# Side-chain chemistry at a nanobody–thioesterase interface

The target is a bacterial thioesterase.

Target sequence: MRHEVTGADTAIALGSGDVPVLGTPRLIAWLEAATVEAAAELLQAGETSVGTAIEVQHRAPTAVGGSVEVNVTERERDGKRLEFTVEAVDQDGTVVGAGRITRAAVDRERFVASLS

Starting nanobody, numbered sequentially along the chain: QLQLVETGGGLVKPGGSLRLSCVVSGFTSSIAYMAWVRQAPGKELEWVSSIWTDTGKTYYEDSVKGRFTISTDNAKNTLYLQMSSLKPEDTAVYYCARQDFENSDWPSGGFHWGQGTQVTVSS

This is the structural model for those sequences.
Amino acid sequence: MRHEVTGADTAIALGSGDVPVLGTPRLIAWLEAATVEAAAELLQAGETSVGTAIEVQHRAPTAVGGSVEVNVTERERDGKRLEFTVEAVDQDGTVVGAGRITRAAVDRERFVASLS
Amino acid sequence: QLQLVETGGGLVKPGGSLRLSCVVSGFTSSIAYMAWVRQAPGKELEWVSSIWTDTGKTYYEDSVKGRFTISTDNAKNTLYLQMSSLKPEDTAVYYCARQDFENSDWPSGGFHWGQGTQVTVSS
Repeated sequence: MRHEVTGADTAIALGSGDVPVLGTPRLIAWLEAATVEAAAELLQAGETSVGTAIEVQHRAPTAVGGSVEVNVTERERDGKRLEFTVEAVDQDGTVVGAGRITRAAVDRERFVASLS
Repeated sequence: QLQLVETGGGLVKPGGSLRLSCVVSGFTSSIAYMAWVRQAPGKELEWVSSIWTDTGKTYYEDSVKGRFTISTDNAKNTLYLQMSSLKPEDTAVYYCARQDFENSDWPSGGFHWGQGTQVTVSS
């Protein structure tokens, strides 16, 4: 998934800092969204997934007008635990973010019932 | 050491124009991202405009498109913001900022701020 960095994606716009470059929360949201799609092949009928842990380093700045490709490079399931290796690469081939994201496989009906 | 010094602020009537300047000294890279950021009284910082110094590619916040023009004069190491059709809501301290991309120690290095210049748009 490719994303162009806009003014709305800056740390200033997100309230996560005072710099006019891509904010770390936005980078993490892009990486997590990629894990939602990647989880589909690991889920069984009647399951959904919820994010439970994020371990990501934001390694380089990306200015407004730059682009970031987010990728899931590895995915695995151990019981109800879904693990993803994620990477974000800019237009110049620089790794701007990398790490691991954990999701939990849950029964959709039971999970929704527990919220009421 | 890198320094950014803004000038050109002042008091102007609605509909008027100002040109802000930011003189850059002490830098070691020709490839940089530069931005104008503003802070109105009691408000959070707001990104206004950005430029890539090597390509001249420019970006604008929606509320300033068509009214503000960001540019550089690389021979003078100066960033400009030409502001026209100024409105009272443009009243703010305007800061110049620079990110060097040849500095690999992000986030600890390569990003710098000026001291700011006051723009007041009032009758």

All structures, and all judgments of whether binding rises, falls or holds, are computed rather than measured.

## CDR3 and CDR2

Round 1 applies Q99D, W106Y and F111Y to the nanobody, and contact with the target should weaken. In the starting design, these CDR3 residues cover a largely nonpolar surface: Q99 meets target P61, W106 spans target H58 to P61, and F111 rests on target V19, P20 and V21. The variant cannot be placed reliably. A new charge beside proline may be unfavorable, but its effect is inseparable from the aromatic exchanges. The starting design remains the incumbent.

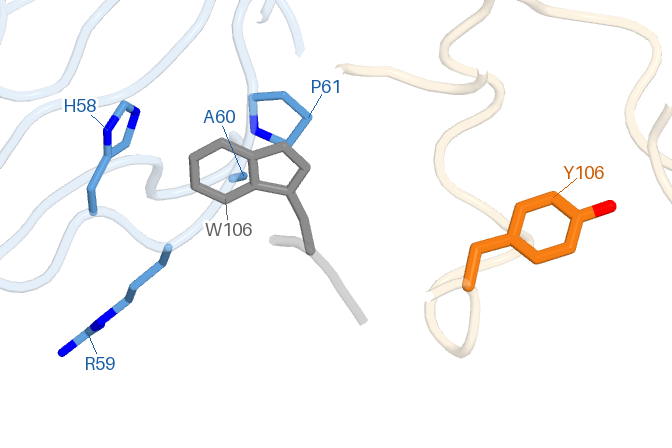
Binder W106Y, laid onto the earlier pose beside target H58 to P61, with the old side chain gray, the new one orange and target residues blue. Here and below, any dashes link polar atoms that lie close in one sampled model; the text follows the consensus of the predictions, so the two can differ.

Round 2 combines W52I, F101M and W106M, which on this prediction would make binding weaker. Besides W106, the binder gives up W52, which touches target A63 and hydrogen-bonds to the V64 backbone, and F101, which meets target P61 and A63. No dependable bound arrangement emerges. Aliphatic chains may collectively be poor substitutes for these flat rings, and the mutations are dropped.

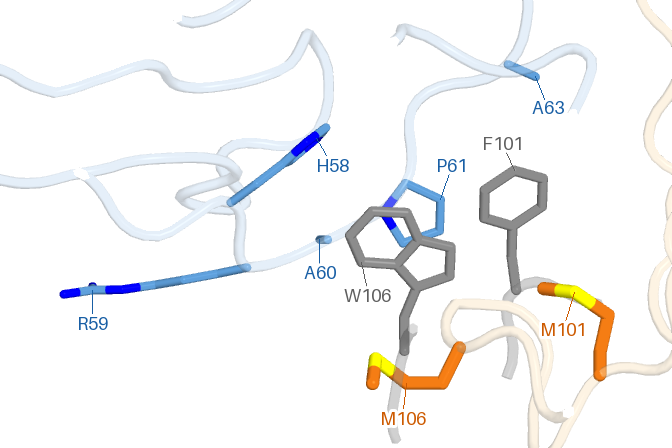
Binder W106M and F101M beside target H58 to P61 and A63.

## CDR1

In round 3, the I31K variant's affinity is estimated to be higher than the incumbent's. Binder I31 has no lasting partner, whereas K31 forms a salt bridge with target D92. A long, positively charged side chain can engage a carboxylate as isoleucine cannot, which apparently outweighs binder W106 losing touch with target H58. I31K is carried forward.

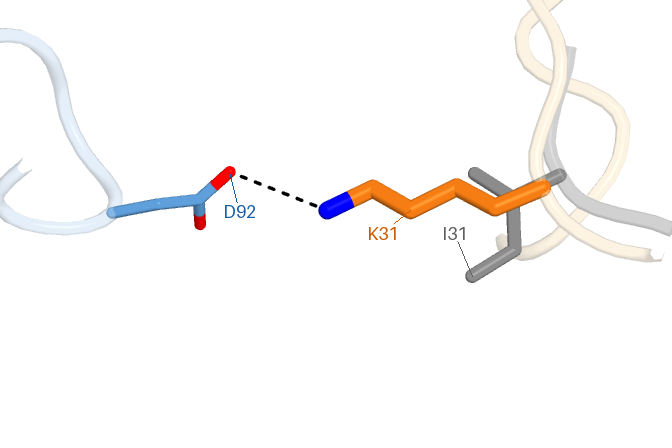
Binder I31K beside target D92.

After Y33W in round 4, the interface is plausibly far less stable. Binder Y33 hydrogen-bonds to the backbone of target P20 and lies against P20, V21 and A63. With tryptophan, the model finds no convincing placement, perhaps because the larger ring does not fit between these target loops. Y33 stays.

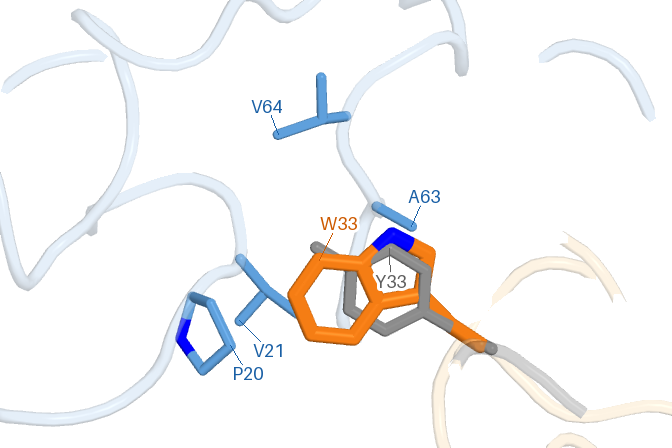
Binder Y33W, laid onto the earlier pose beside target P20, V21, A63 and V64.

## Along target R59 to G66

When Q99Y, F101L and W106Y are applied in round 5, contact with the target should strengthen. Binder Y99 meets target P61 as glutamine does, L101 relinquishes target P61 and A63, and Y106 keeps target R59, A60 and P61 but not V21. The salt bridge from binder K31 also disappears. Aromatic faces pair well with proline rings, so Y99 may improve the quality of an existing contact, although this round does not isolate it. All three mutations enter the incumbent.

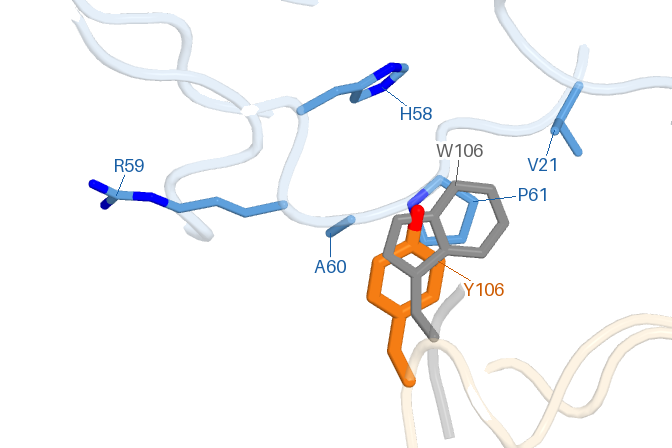
Binder W106Y beside target V21 and H58 to P61.

Round 6 introduces W52Y, T53S and Y106W, which are predicted to leave binding about the same. Binder Y52 retains target A63 and the hydrogen bond to the V64 backbone, but loses tryptophan's broader coverage of V64, G65 and G66. Binder position 53 stays unengaged, and position 106 keeps its partners. The mutations may be individually neutral or may offset one another, and none is retained.

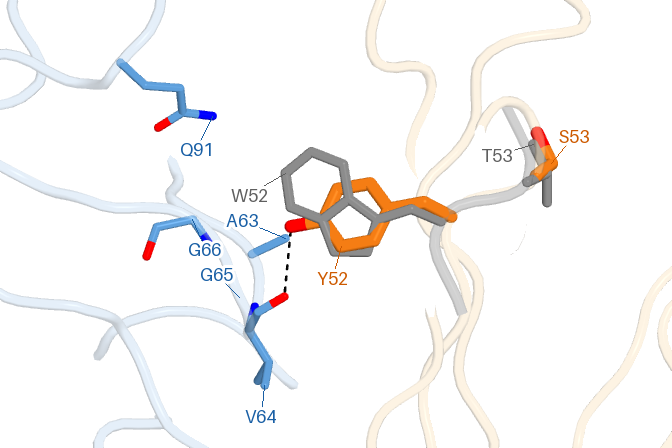
Binder W52Y and T53S beside target A63 to G66 and Q91.

In round 7, the affinity of the variant with W52Y and E102G is estimated to be far below the incumbent's. Here binder Y52 touches only target A63, without the backbone hydrogen bond, and binder Y33 loses target V64. Neither residue at binder position 102 engages the target consistently. Since Y52 is tolerated in round 6, glycine may be loosening CDR3, but the accompanying mutations differ and the cause remains uncertain. The incumbent stands.

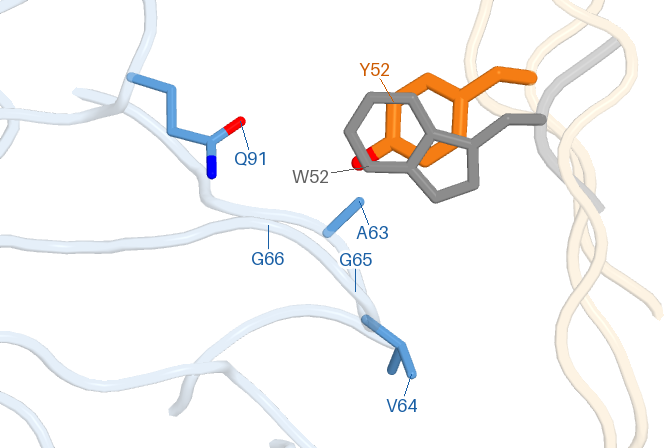
Binder W52Y beside target A63 to G66 and Q91.

## Around target P20

With A35K in round 8, the modelled interface is much less stable. The methyl group of binder A35 sits directly against target P20, and the lysine variant has no trustworthy bound position. There is probably little room here for a long side chain, and little to compensate a buried charge. Alanine is kept.

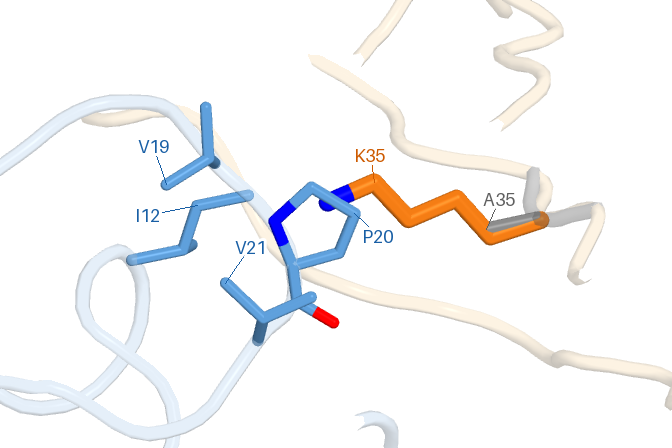
Binder A35K, laid onto the earlier pose beside target I12 and V19 to V21.

When round 9 applies Y33L and Y99A, contact with the target should weaken greatly. In the incumbent, Y33 bridges target P20 and V21 to A63 and V64, while Y99 covers target P61. The variant cannot be positioned with confidence. Removing a ring from each proline at once may cost too much nonpolar contact, though the share of each mutation is unknown. Both are discarded.

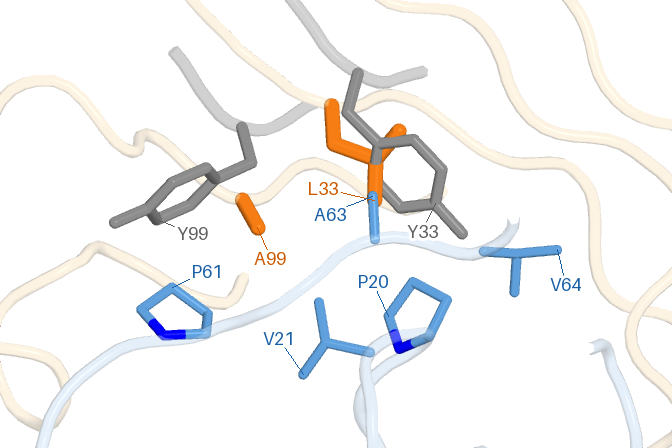
Binder Y33L and Y99A beside target P20, V21, P61, A63 and V64.

Round 10 makes Y33N alone, which on this prediction would make little difference to binding. Binder N33 keeps only target A63, giving up P20, V21, V64 and the backbone hydrogen bond, and binder W47 also loses target P20. The contacts do not explain this tolerance, but it suggests that tyrosine's hydrogen bond is dispensable. The incumbent retains Y33.

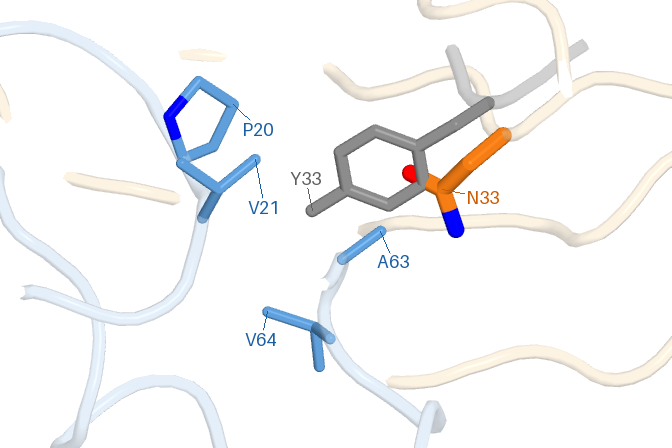
Binder Y33N beside target P20, V21, A63 and V64.

The round 11 variant, carrying Y33L, Y99F and F111V, has an estimated affinity far lower than the incumbent's. No reliable complex is available for comparing contacts. Binder F99 still offers a ring to target P61, but L33 and V111 replace rings that both cover target P20 and V21. Thinner coverage of that loop is a reasonable, unisolated explanation, and the variant is set aside.

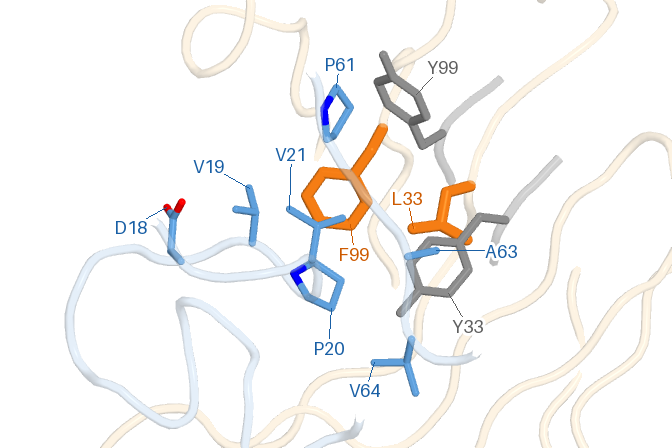
Binder Y33L and Y99F beside target D18 to V21, P61, A63 and V64.

After F111Y in round 12, the interface is plausibly less stable. Binder F111 reaches target V19, P20 and V21, whereas Y111 reaches only V19, and binder W47 parts from target P20. The sole chemical difference is a hydroxyl, which may displace the ring from a snug, nonpolar site. Phenylalanine remains.

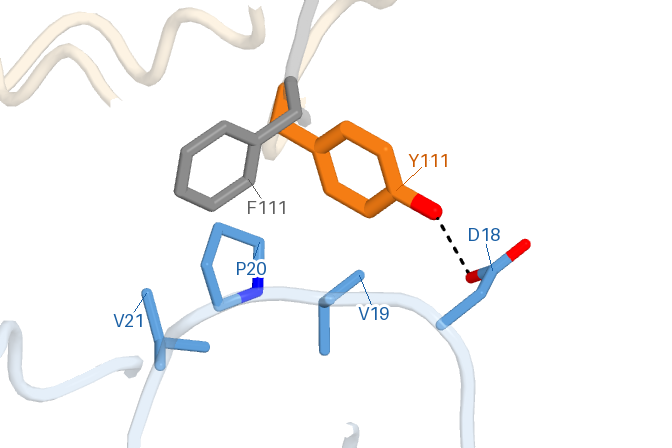
Binder F111Y beside target D18 to V21.

## Target P61 and the neighboring surface

When T58S and Y106W are applied in round 13, contact with the target should strengthen. Binder position 58 has no persistent partner before or after, and W106 meets the same target R59, A60 and P61 as tyrosine. Elsewhere, binder W47 loses target P20 and binder W52 loses target G65. The contacts alone do not account for the gain, though the broader indole may cover the same residues more fully. Both mutations are carried forward.

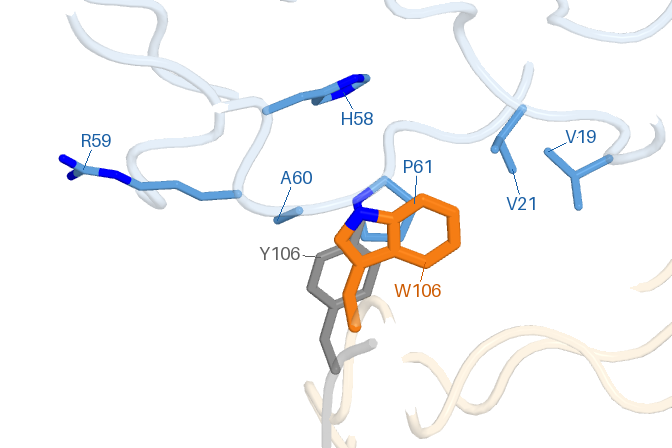
Binder Y106W beside target V19, V21 and H58 to P61.

Round 14 pairs Y99N with W106Y, which are predicted to make binding much weaker. Binder N99 no longer holds target P61, while Y106 keeps target R59, A60 and P61 and adds H58. The short, polar asparagine probably leaves the proline less covered, and the added neighbor at position 106 does not appear to compensate. The incumbent is unchanged.

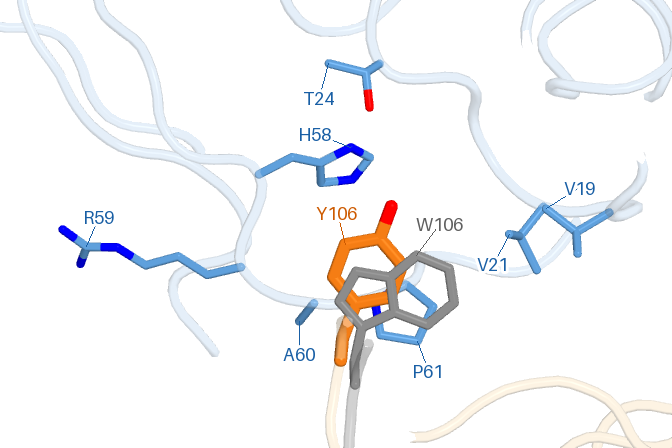
Binder W106Y beside target V19, V21, T24 and H58 to P61.

In round 15, affinity with W106Y alone is estimated to be lower than the incumbent's. Either ring lies along target R59, A60 and P61, so tryptophan's advantage may come from its larger surface, and it is retained. This supports a contribution from W106 in round 13. It also implicates Y99N in the steeper decline of round 14, whose variant differs from this one only there.

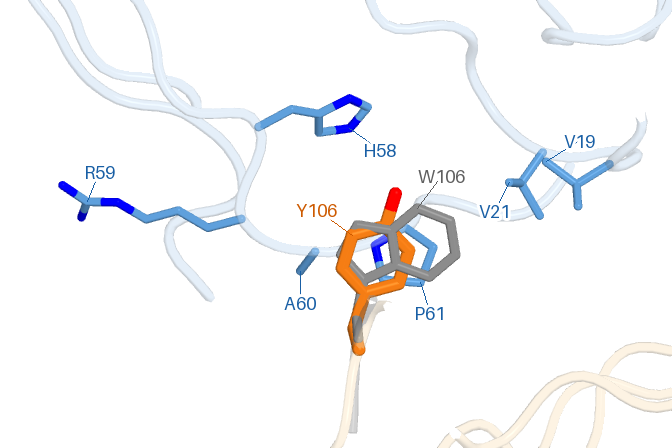
Binder W106Y beside target V19, V21 and H58 to P61.

After Y33M, A35S and Y59F in round 16, the interface is expected to be far less stable. Binder M33 keeps target P20 and A63 but loses V21, V64 and the backbone hydrogen bond. Binder S35 still touches target P20, F59 still meets target V64 and G65, and W52 regains target G65. Given the tolerance of Y33N, the losses at position 33 may not be the whole cause, and a polar serine against proline could contribute. None of these mutations is kept.

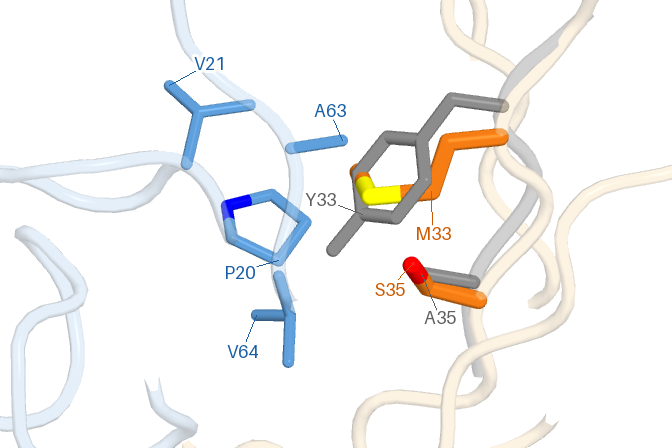
Binder Y33M and A35S beside target P20, V21, A63 and V64.

## The assembled interface

The best design overall comes from round 13 and differs from the start by I31K, T58S, Q99Y and F101L. It is predicted to bind far better than the starting nanobody, with moderate confidence in the modelled interface.

Final sequence: QLQLVETGGGLVKPGGSLRLSCVVSGFTSSKAYMAWVRQAPGKELEWVSSIWTDTGKSYYEDSVKGRFTISTDNAKNTLYLQMSSLKPEDTAVYYCARYDLENSDWPSGGFHWGQGTQVTVSS

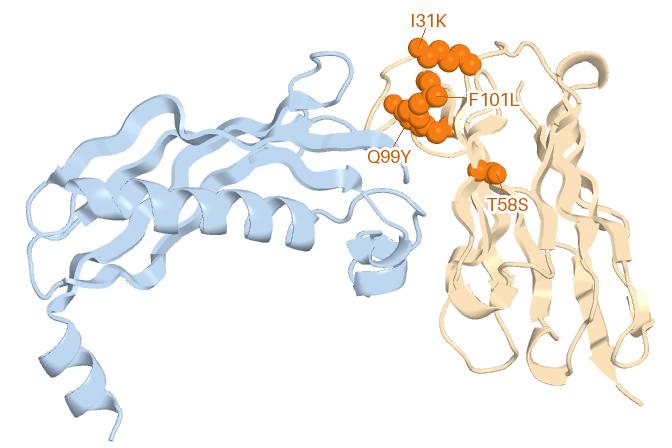
The whole final complex, with the target pale blue, the binder pale orange and side chains that differ from the start as orange spheres.

The predictions favor a binder that covers the target loops around P20 and P61 with broad, mostly nonpolar side chains. Single mutations support tryptophan over tyrosine at binder position 106, phenylalanine over tyrosine at 111, and small alanine over lysine at 35. Facing target P61, tyrosine at binder position 99 is favored over asparagine. Binder Y33 links both loops, although asparagine serves about as well.

Binder W52 and Y59 line target A63 to G66, while framework V37, L45, W47 and W113 extend the nonpolar surface, though their individual contributions are untested. Lysine is favored over isoleucine at binder position 31, but its salt bridge does not persist.

The predictions disfavor tryptophan at binder position 33, a long charged side chain at 35, an added hydroxyl at 111, and the removal of several interface rings at once.